The target is a KTSC domain-containing protein from Alphaproteobacteria: MEARIDTKEKWRNTMDRYPVTSSNLAEVGYDPELETLEVQFKSGGVYQYFNVTAVMYERLMSADSLGRYFNKEIKGHYPEAKL

The starting nanobody, numbered sequentially along its chain, is: QVQLVESGGGPVEAGGSLRLSCAASGRTSDIYLMAWFRQAPGKEREFLSVLKWSTGRSSIADSVKGRFTMSRDPAKITVYLQMNGLKPEDTAVYYCAALPSSALGSGPVGEDAFDWGQGTQVTVSS

In silico complex, binder last:
Amino acid sequence: MEARIDTKEKWRNTMDRYPVTSSNLAEVGYDPELETLEVQFKSGGVYQYFNVTAVMYERLMSADSLGRYFNKEIKGHYPEAKL
Amino acid sequence: QVQLVESGGGPVEAGGSLRLSCAASGRTSDIYLMAWFRQAPGKEREFLSVLKWSTGRSSIADSVKGRFTMSRDPAKITVYLQMNGLKPEDTAVYYCAALPSSALGSGPVGEDAFDWGQGTQVTVSS
């Protein structure tokens, strides 16, 4: 993997989130080095979930329903923090 | 368990800066993540930042982006929260927390997975 440096990335220490199609989830972000999933809910809350592996993240993003998979497999199963 | 002692809080004028410290002791070889939270009176505890202990990689919450940064000194087993451009709404008790490796997998979940410090008060006057 090529190390890429530009001025913006040098000063950034927040996680990027991207819109998803879900009745419950608005945006999802993931940092594989921190093993941390960040979720913005359509209800407005933002949470980080820790110790979420890349495999688990891929399963979430490949699920037929992101919201159902998240509620069943992630919510309540990982250390978490509300932003 | 990991024992955590925060310091560096106190009164500060709006626009000012503070650096909080959190020294860890006890089972420190078990630390997976370190984190900063804060709680203002009458509000829920708010996550601010997490740092992976083994690498020093950190992430900061959007609400304090560009003003707060988290760092570590591995020799002192200490993390820092550098707070710049302080505003009255930053007034809160600031807590350090540690997520031990032993809490991963089938251990405690949610915020109960963390070991918590006692907190340090930051008061920002206008």

Every structure and effect on binding here is a computed prediction, not a measurement.

## Serine at 110

Does the nanobody's Gly110Ser swap weaken binding? Yes, predicted binding is far poorer. In the starting design, this CDR3 glycine makes backbone hydrogen bonds with target Tyr78 and Glu80. The candidate has no reliable pose, perhaps because a side chain disturbs that close pairing. The starting design remains the parent sequence.

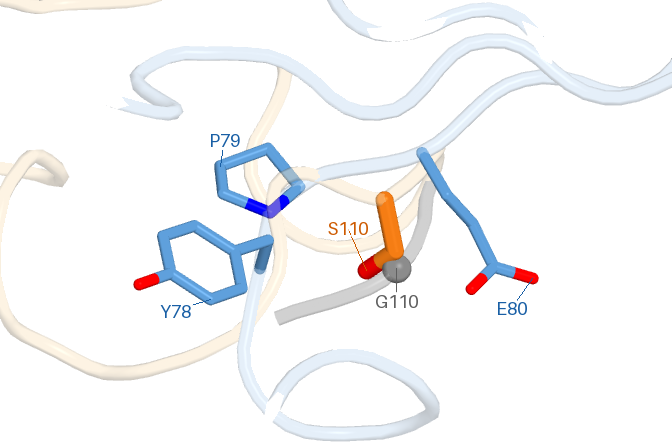
Gly110Ser overlaid on the parent pose, with the old residue gray, the new one orange and target Tyr78, Pro79 and Glu80 blue. The close-ups each come from a single predicted structure, whose polar contacts are dashed; only those that persist from model to model count as bonds in the text.

## Glycine at 108

Would you expect Pro108Gly to destabilise the complex? No, it is predicted to stabilise it. The CDR3 proline has no lasting target contact, and glycine only grazes target Tyr78 and Pro79. Contacts explain little here, though a freer backbone may help the loop settle. The swap joins the parent sequence.

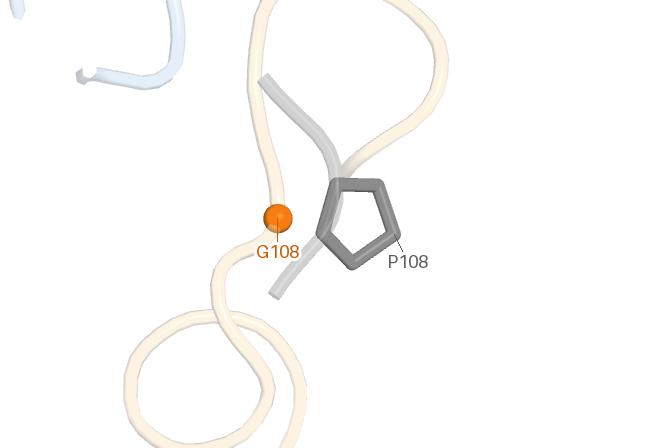
Pro108Gly, with no target residue near enough to draw.

## Methionine at 104

Does Leu104Met improve or spoil binding? It is predicted to spoil it. The CDR3 leucine rests against target Asn51 and Pro79, while methionine keeps only Asn51. Leucine's branched shape may fit better, and it stays.

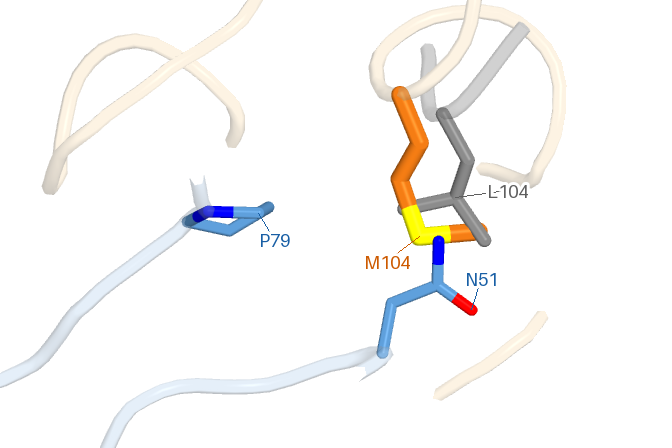
Leu104Met beside target Asn51 and Pro79.

## Positions 33 and 99

Which way, if any, do Leu33Ile and Leu99Ser move predicted binding? Sharply downward. Ile33 in CDR1 still meets target Phe50, but Ser99 in CDR3 trades leucine's packing on target Pro79 for glancing contact. The pose shifts, and the framework loses its salt bridge and backbone hydrogen bond to target Lys82. Lost hydrophobic bulk is a plausible cause, but either swap could be responsible. Neither is kept.

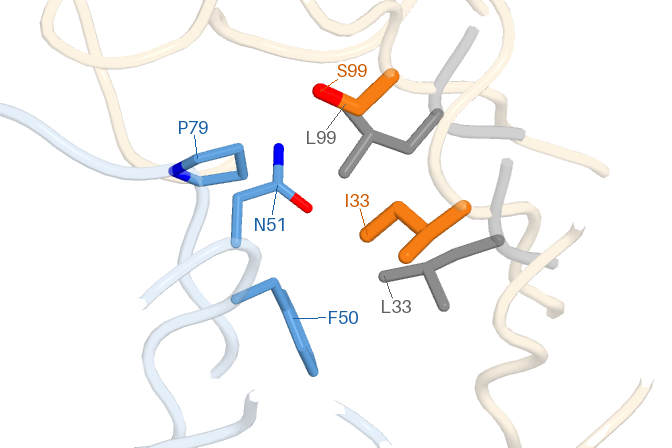
Leu99Ser and Leu33Ile near target Phe50, Asn51 and Pro79.

## Threonine at 104

Is Leu104Thr a poorer binder than the parent sequence? Yes, it is predicted to be much poorer. Leucine's contacts with target Asn51 and Pro79 give way to an uncertain pose. Shorter, more polar threonine probably cannot cover the same surface, and the swap is dropped.

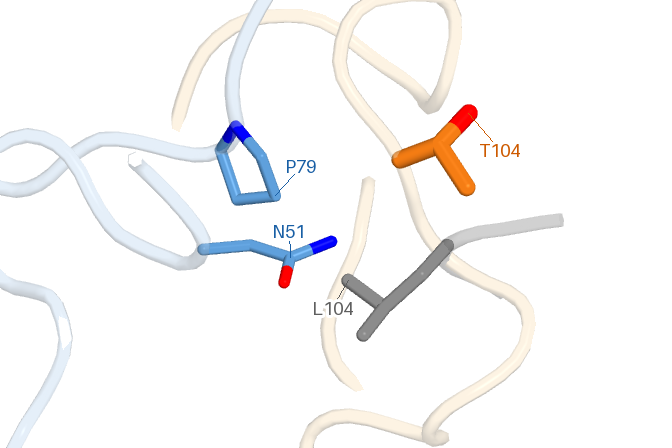
Leu104Thr with target Asn51 and Pro79.

## Two isoleucines in CDR3

Would Leu104Ile with Phe114Ile destabilise the complex? Yes, the predicted loss is large. In the parent, Leu104 lies against target Asn51 and Pro79, and Phe114 against target Phe50. Both replacements are hydrophobic, yet the candidate cannot be placed reliably, suggesting that shape matters at one or both sites. The parent sequence stands.

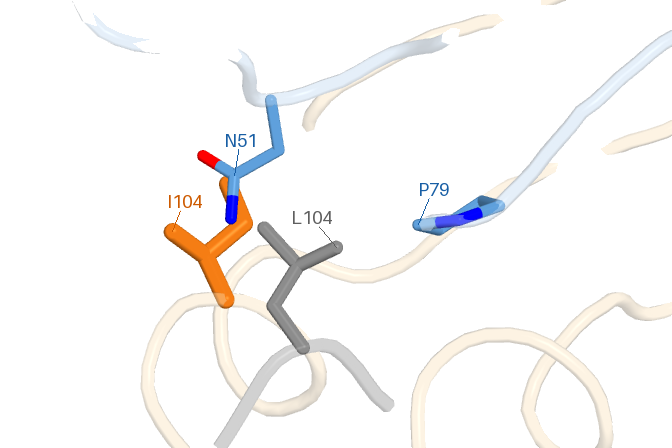
Leu104Ile overlaid on the parent pose near target Asn51 and Pro79.

## Swaps in all three loops

Do Leu33His, Thr55Phe, Ser59Ala and Val109Ile help or hurt? Together they hurt predicted binding badly. The parent's Leu33 meets target Phe50 and its Val109 covers target Gly76, His77 and Tyr78, while the other two positions make little contact. With no dependable pose, the damage cannot be traced, and all four are discarded.

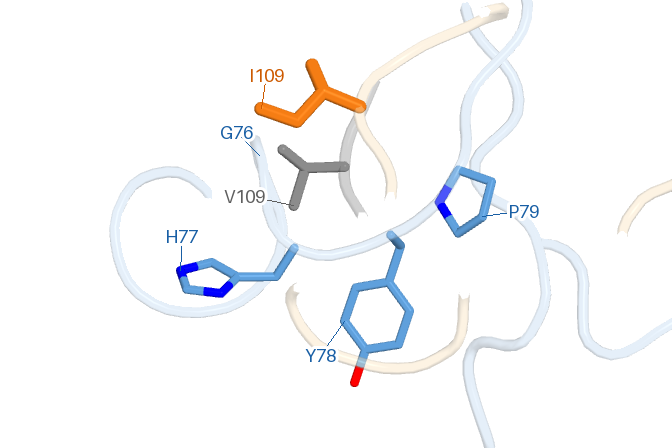
Val109Ile beside target Gly76, His77, Tyr78 and Pro79.

## Positions 57, 59, 108 and 110

Where do Arg57Val, Ser59Ala, Gly108Asp and Gly110Thr take predicted binding? Far downward, with no trustworthy pose. Valine cannot reproduce Arg57's salt bridges to target Asp31 and Glu33, and threonine may upset Gly110's backbone pairing. Both are plausible causes, though neither is isolated. None of the swaps carries forward.

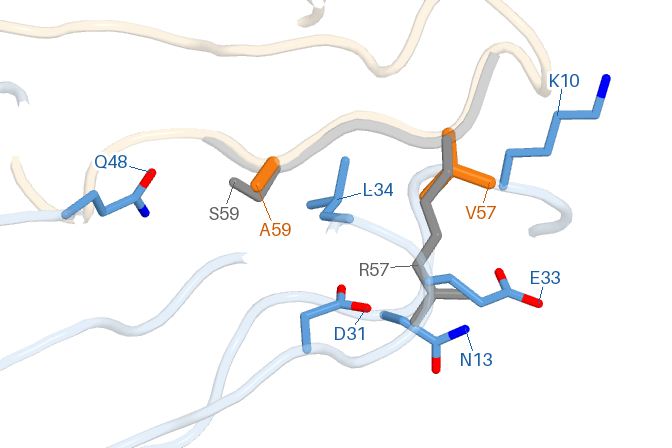
Arg57Val and Ser59Ala overlaid on the parent pose near target Asp31, Glu33, Leu34 and Gln48.

## Positions 33, 56, 110 and 114

Does a candidate with Leu33Met, Gly56Asp, Gly110Glu and Phe114Tyr bind more poorly? Yes, it is predicted to. Glu110 loses glycine's backbone hydrogen bonds and puts a negative charge near target Glu80, which likely repels it. Tyr114 only brushes target Phe50, where phenylalanine packed. Met33 adds contact with target Leu34, and Asp56 makes no lasting contact. The set is dropped.

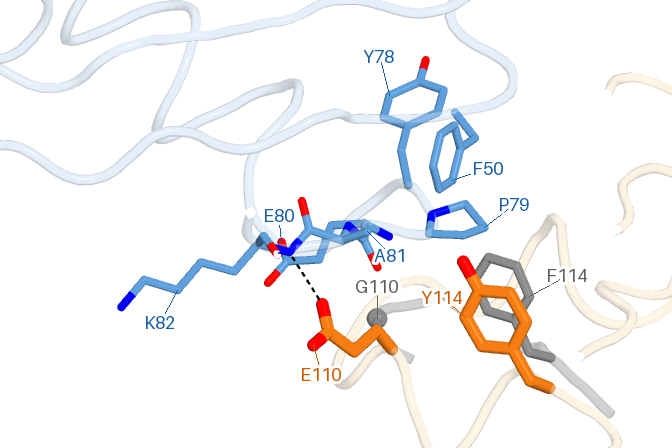
Gly110Glu and Phe114Tyr near target Phe50, Tyr78, Glu80 and Ala81.

## Positions 50, 55, 110 and 113

Should we expect Val50Lys, Thr55Gln, Gly110Arg and Ala113Met to destabilise the complex? Yes, severely, according to the prediction. The parent's small Val50 and Ala113 sit against target Phe50 and Pro79 respectively. Long side chains there or at binder position 110 could crowd the interface, but no reliable pose shows this. The parent sequence is unchanged.

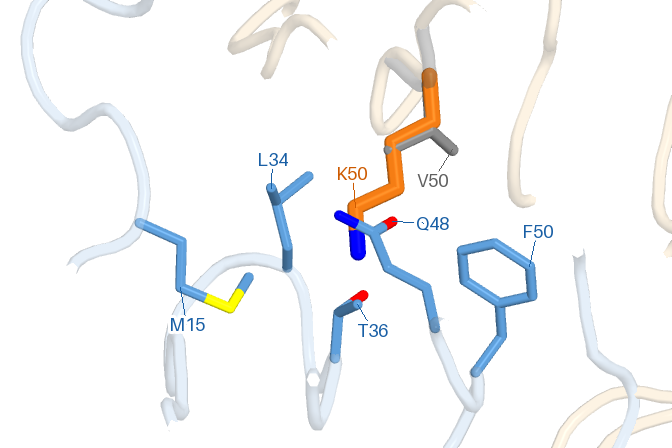
Val50Lys overlaid on the parent pose among target Leu34, Thr36, Gln48 and Phe50.

## Positions 50 and 112

Do Val50Gln and Asp112Ser improve or spoil binding? They are predicted to improve it. Gln50 in CDR2 keeps valine's contact with target Phe50, reaches target Leu34 and hydrogen-bonds to target Thr36 and Gln48. A neutral amide seems well suited to this partly polar patch. Binder position 112 has no lasting contact before or after, although an indirect contribution is possible. Both swaps enter the parent sequence.

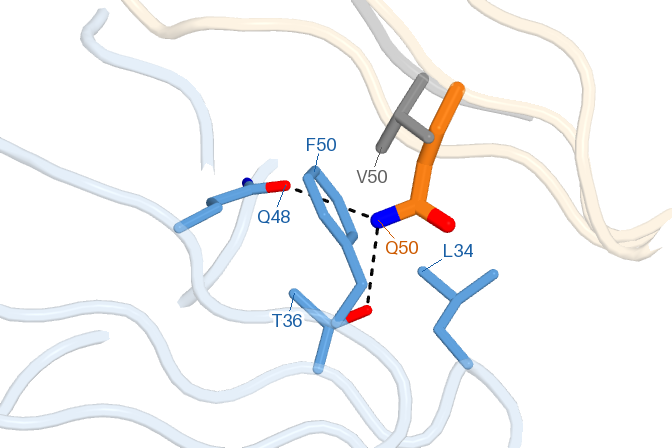
Val50Gln among target Leu34, Thr36, Gln48 and Phe50.

## Positions 57 and 104

In what direction do Arg57Tyr and Leu104Asn move predicted binding? Steeply downward. Tyr57 still lies against target Glu33 and Leu34, but replaces arginine's salt bridges with a hydrogen bond to target Asp31. Asn104 hardly reaches target Asn51, which leucine covered. Lost charge pairing and looser packing may both matter, and neither swap stays.

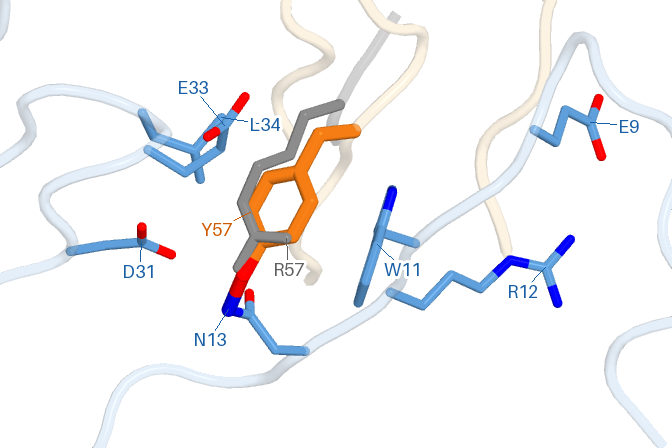
Arg57Tyr near target Asp31, Glu33 and Leu34.

## Positions 32 and 110

Is binding poorer with Tyr32Ser and Gly110Arg? Yes, it is predicted to be far poorer. Ser32 in CDR1 hydrogen-bonds to target Asn51 but gives up tyrosine's bond to target Glu35. Arg110 loses the backbone bond to target Glu80. The nanobody shifts, also breaking framework backbone bonds to target Asn13 and Lys82. Both swaps are left behind.

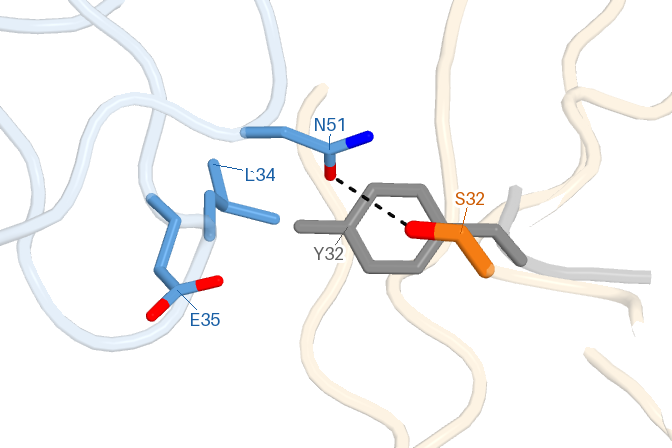
Tyr32Ser beside target Leu34, Glu35 and Asn51.

## Positions 58, 59, 100 and 109

Would Ser58Ile, Ser59Tyr, Pro100Ser and Val109Ala destabilise the complex? No, the modelled complex is more stable. Where Ser59 in CDR2 only skimmed the surface, tyrosine packs against target Thr14, Met15, Gln48 and Leu83 and hydrogen-bonds to target Glu38. Ile58 makes faint contact, Ser100 makes no lasting contact, and Ala109 rests on target His77 and Tyr78. Tyrosine's ring and hydroxyl offer the likeliest explanation, but that swap is not tested alone. All four join the parent sequence.

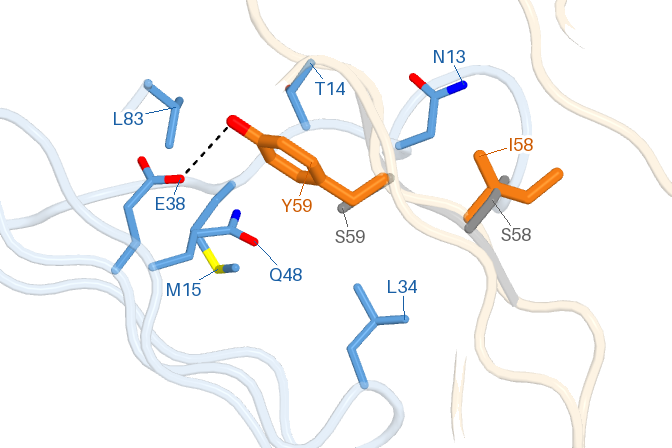
Ser59Tyr and Ser58Ile near target Thr14, Met15, Glu38, Gln48 and Leu83.

## Positions 33, 55, 59 and 109

Do Leu33Tyr, Thr55Arg, Tyr59Asn and Ala109Val help or harm binding? They are predicted to harm it. Tyr33 gains hydrogen bonds to the target backbone, Arg55 grazes target Glu33, and Val109 regains target Gly76. Asn59 touches target Leu34 and bonds to target Gln48, but lacks tyrosine's broad packing and its bond to target Glu38. That loss may outweigh the gains. The parent sequence stays.

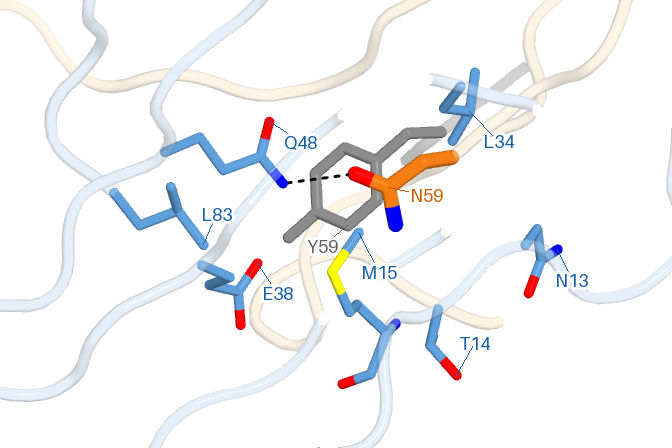
Tyr59Asn near target Thr14, Met15, Leu34, Glu38 and Gln48.

## Asparagine at 52

Which way does Lys52Asn move predicted binding? Downward. The CDR2 lysine forms a salt bridge with target Glu35 and a hydrogen bond to the backbone of target Glu33. Asparagine makes neither, probably lacking both the charge and the reach. Lysine is retained.

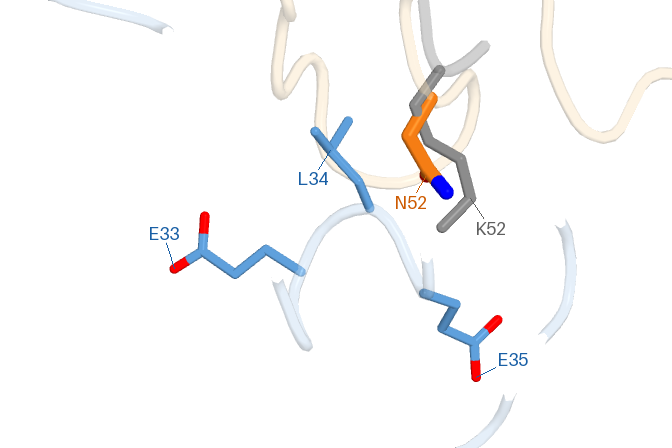
Lys52Asn beside target Glu33, Leu34 and Glu35.

## Tyrosine at 104

Does Leu104Tyr bind less well than the parent sequence? Yes, predicted binding is much weaker. Tyrosine keeps target Asn51 but loses target Pro79, and contacts with target Thr14 and Tyr78 loosen elsewhere. With smaller and larger replacements both faring poorly, the site appears to favor leucine's particular shape. The swap is rejected.

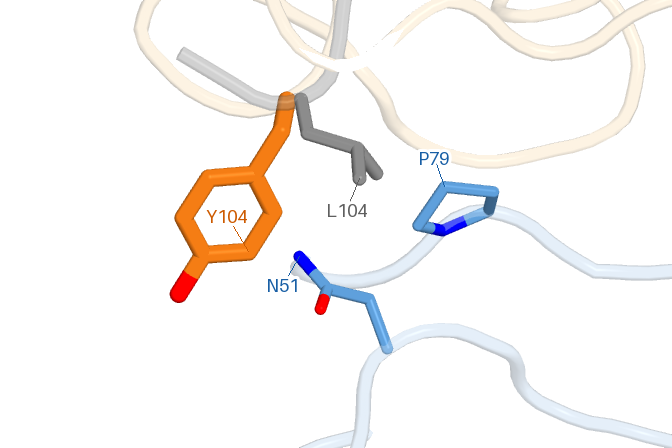
Leu104Tyr beside target Asn51 and Pro79.

## Leucine at 52

Would you expect Lys52Leu to destabilise the complex? Yes, computed stability falls a long way. Leucine settles against target Leu34 but forfeits lysine's bonds to target Glu33 and Glu35. Hydrophobic contact seems a poor substitute on this acidic patch, and lysine stays.

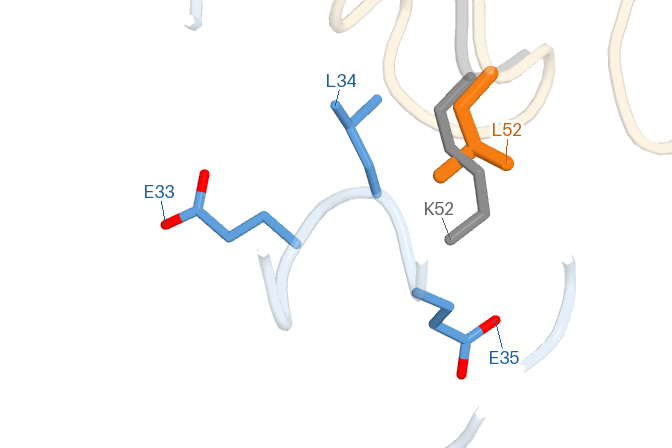
Lys52Leu beside target Glu33, Leu34 and Glu35.

## What the target wants

The best design carries Val50Gln, Ser58Ile, Ser59Tyr, Pro100Ser, Pro108Gly, Val109Ala and Asp112Ser. Its interface is confidently modelled, and it is predicted to bind far better than the starting nanobody.

Its sequence is: QVQLVESGGGPVEAGGSLRLSCAASGRTSDIYLMAWFRQAPGKEREFLSQLKWSTGRIYIADSVKGRFTMSRDPAKITVYLQMNGLKPEDTAVYYCAALSSSALGSGGAGESAFDWGQGTQVTVSS

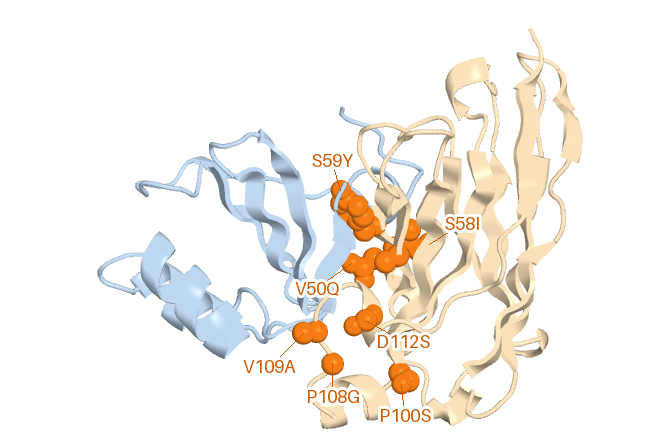
The final complex, with the target pale blue, the binder pale orange and the changed side chains as orange spheres.

The predictions favor long, positive side chains at binder positions 52 and 57, facing target Asp31, Glu33 and Glu35. Nearby, they favor neutral residues that both pack and hydrogen-bond, Gln50 and Tyr59, although each arrived with other swaps.

Around target Phe50, Asn51 and Pro79, they favor keeping the binder's hydrophobic Leu33, Leu99, Leu104 and Phe114, with the clearest evidence for Leu104. Binder Tyr32 adds a hydrogen bond to target Glu35. Framework residues Glu44, Phe47 and Ile60 also support the modelled interface, but were never varied.

In CDR3, the predictions favor glycine at 108 and at 110, where the backbone pairs with the target's. The changes to avoid are adding a side chain at 110, reshaping Leu104 and removing the positive charges that face the acidic patch.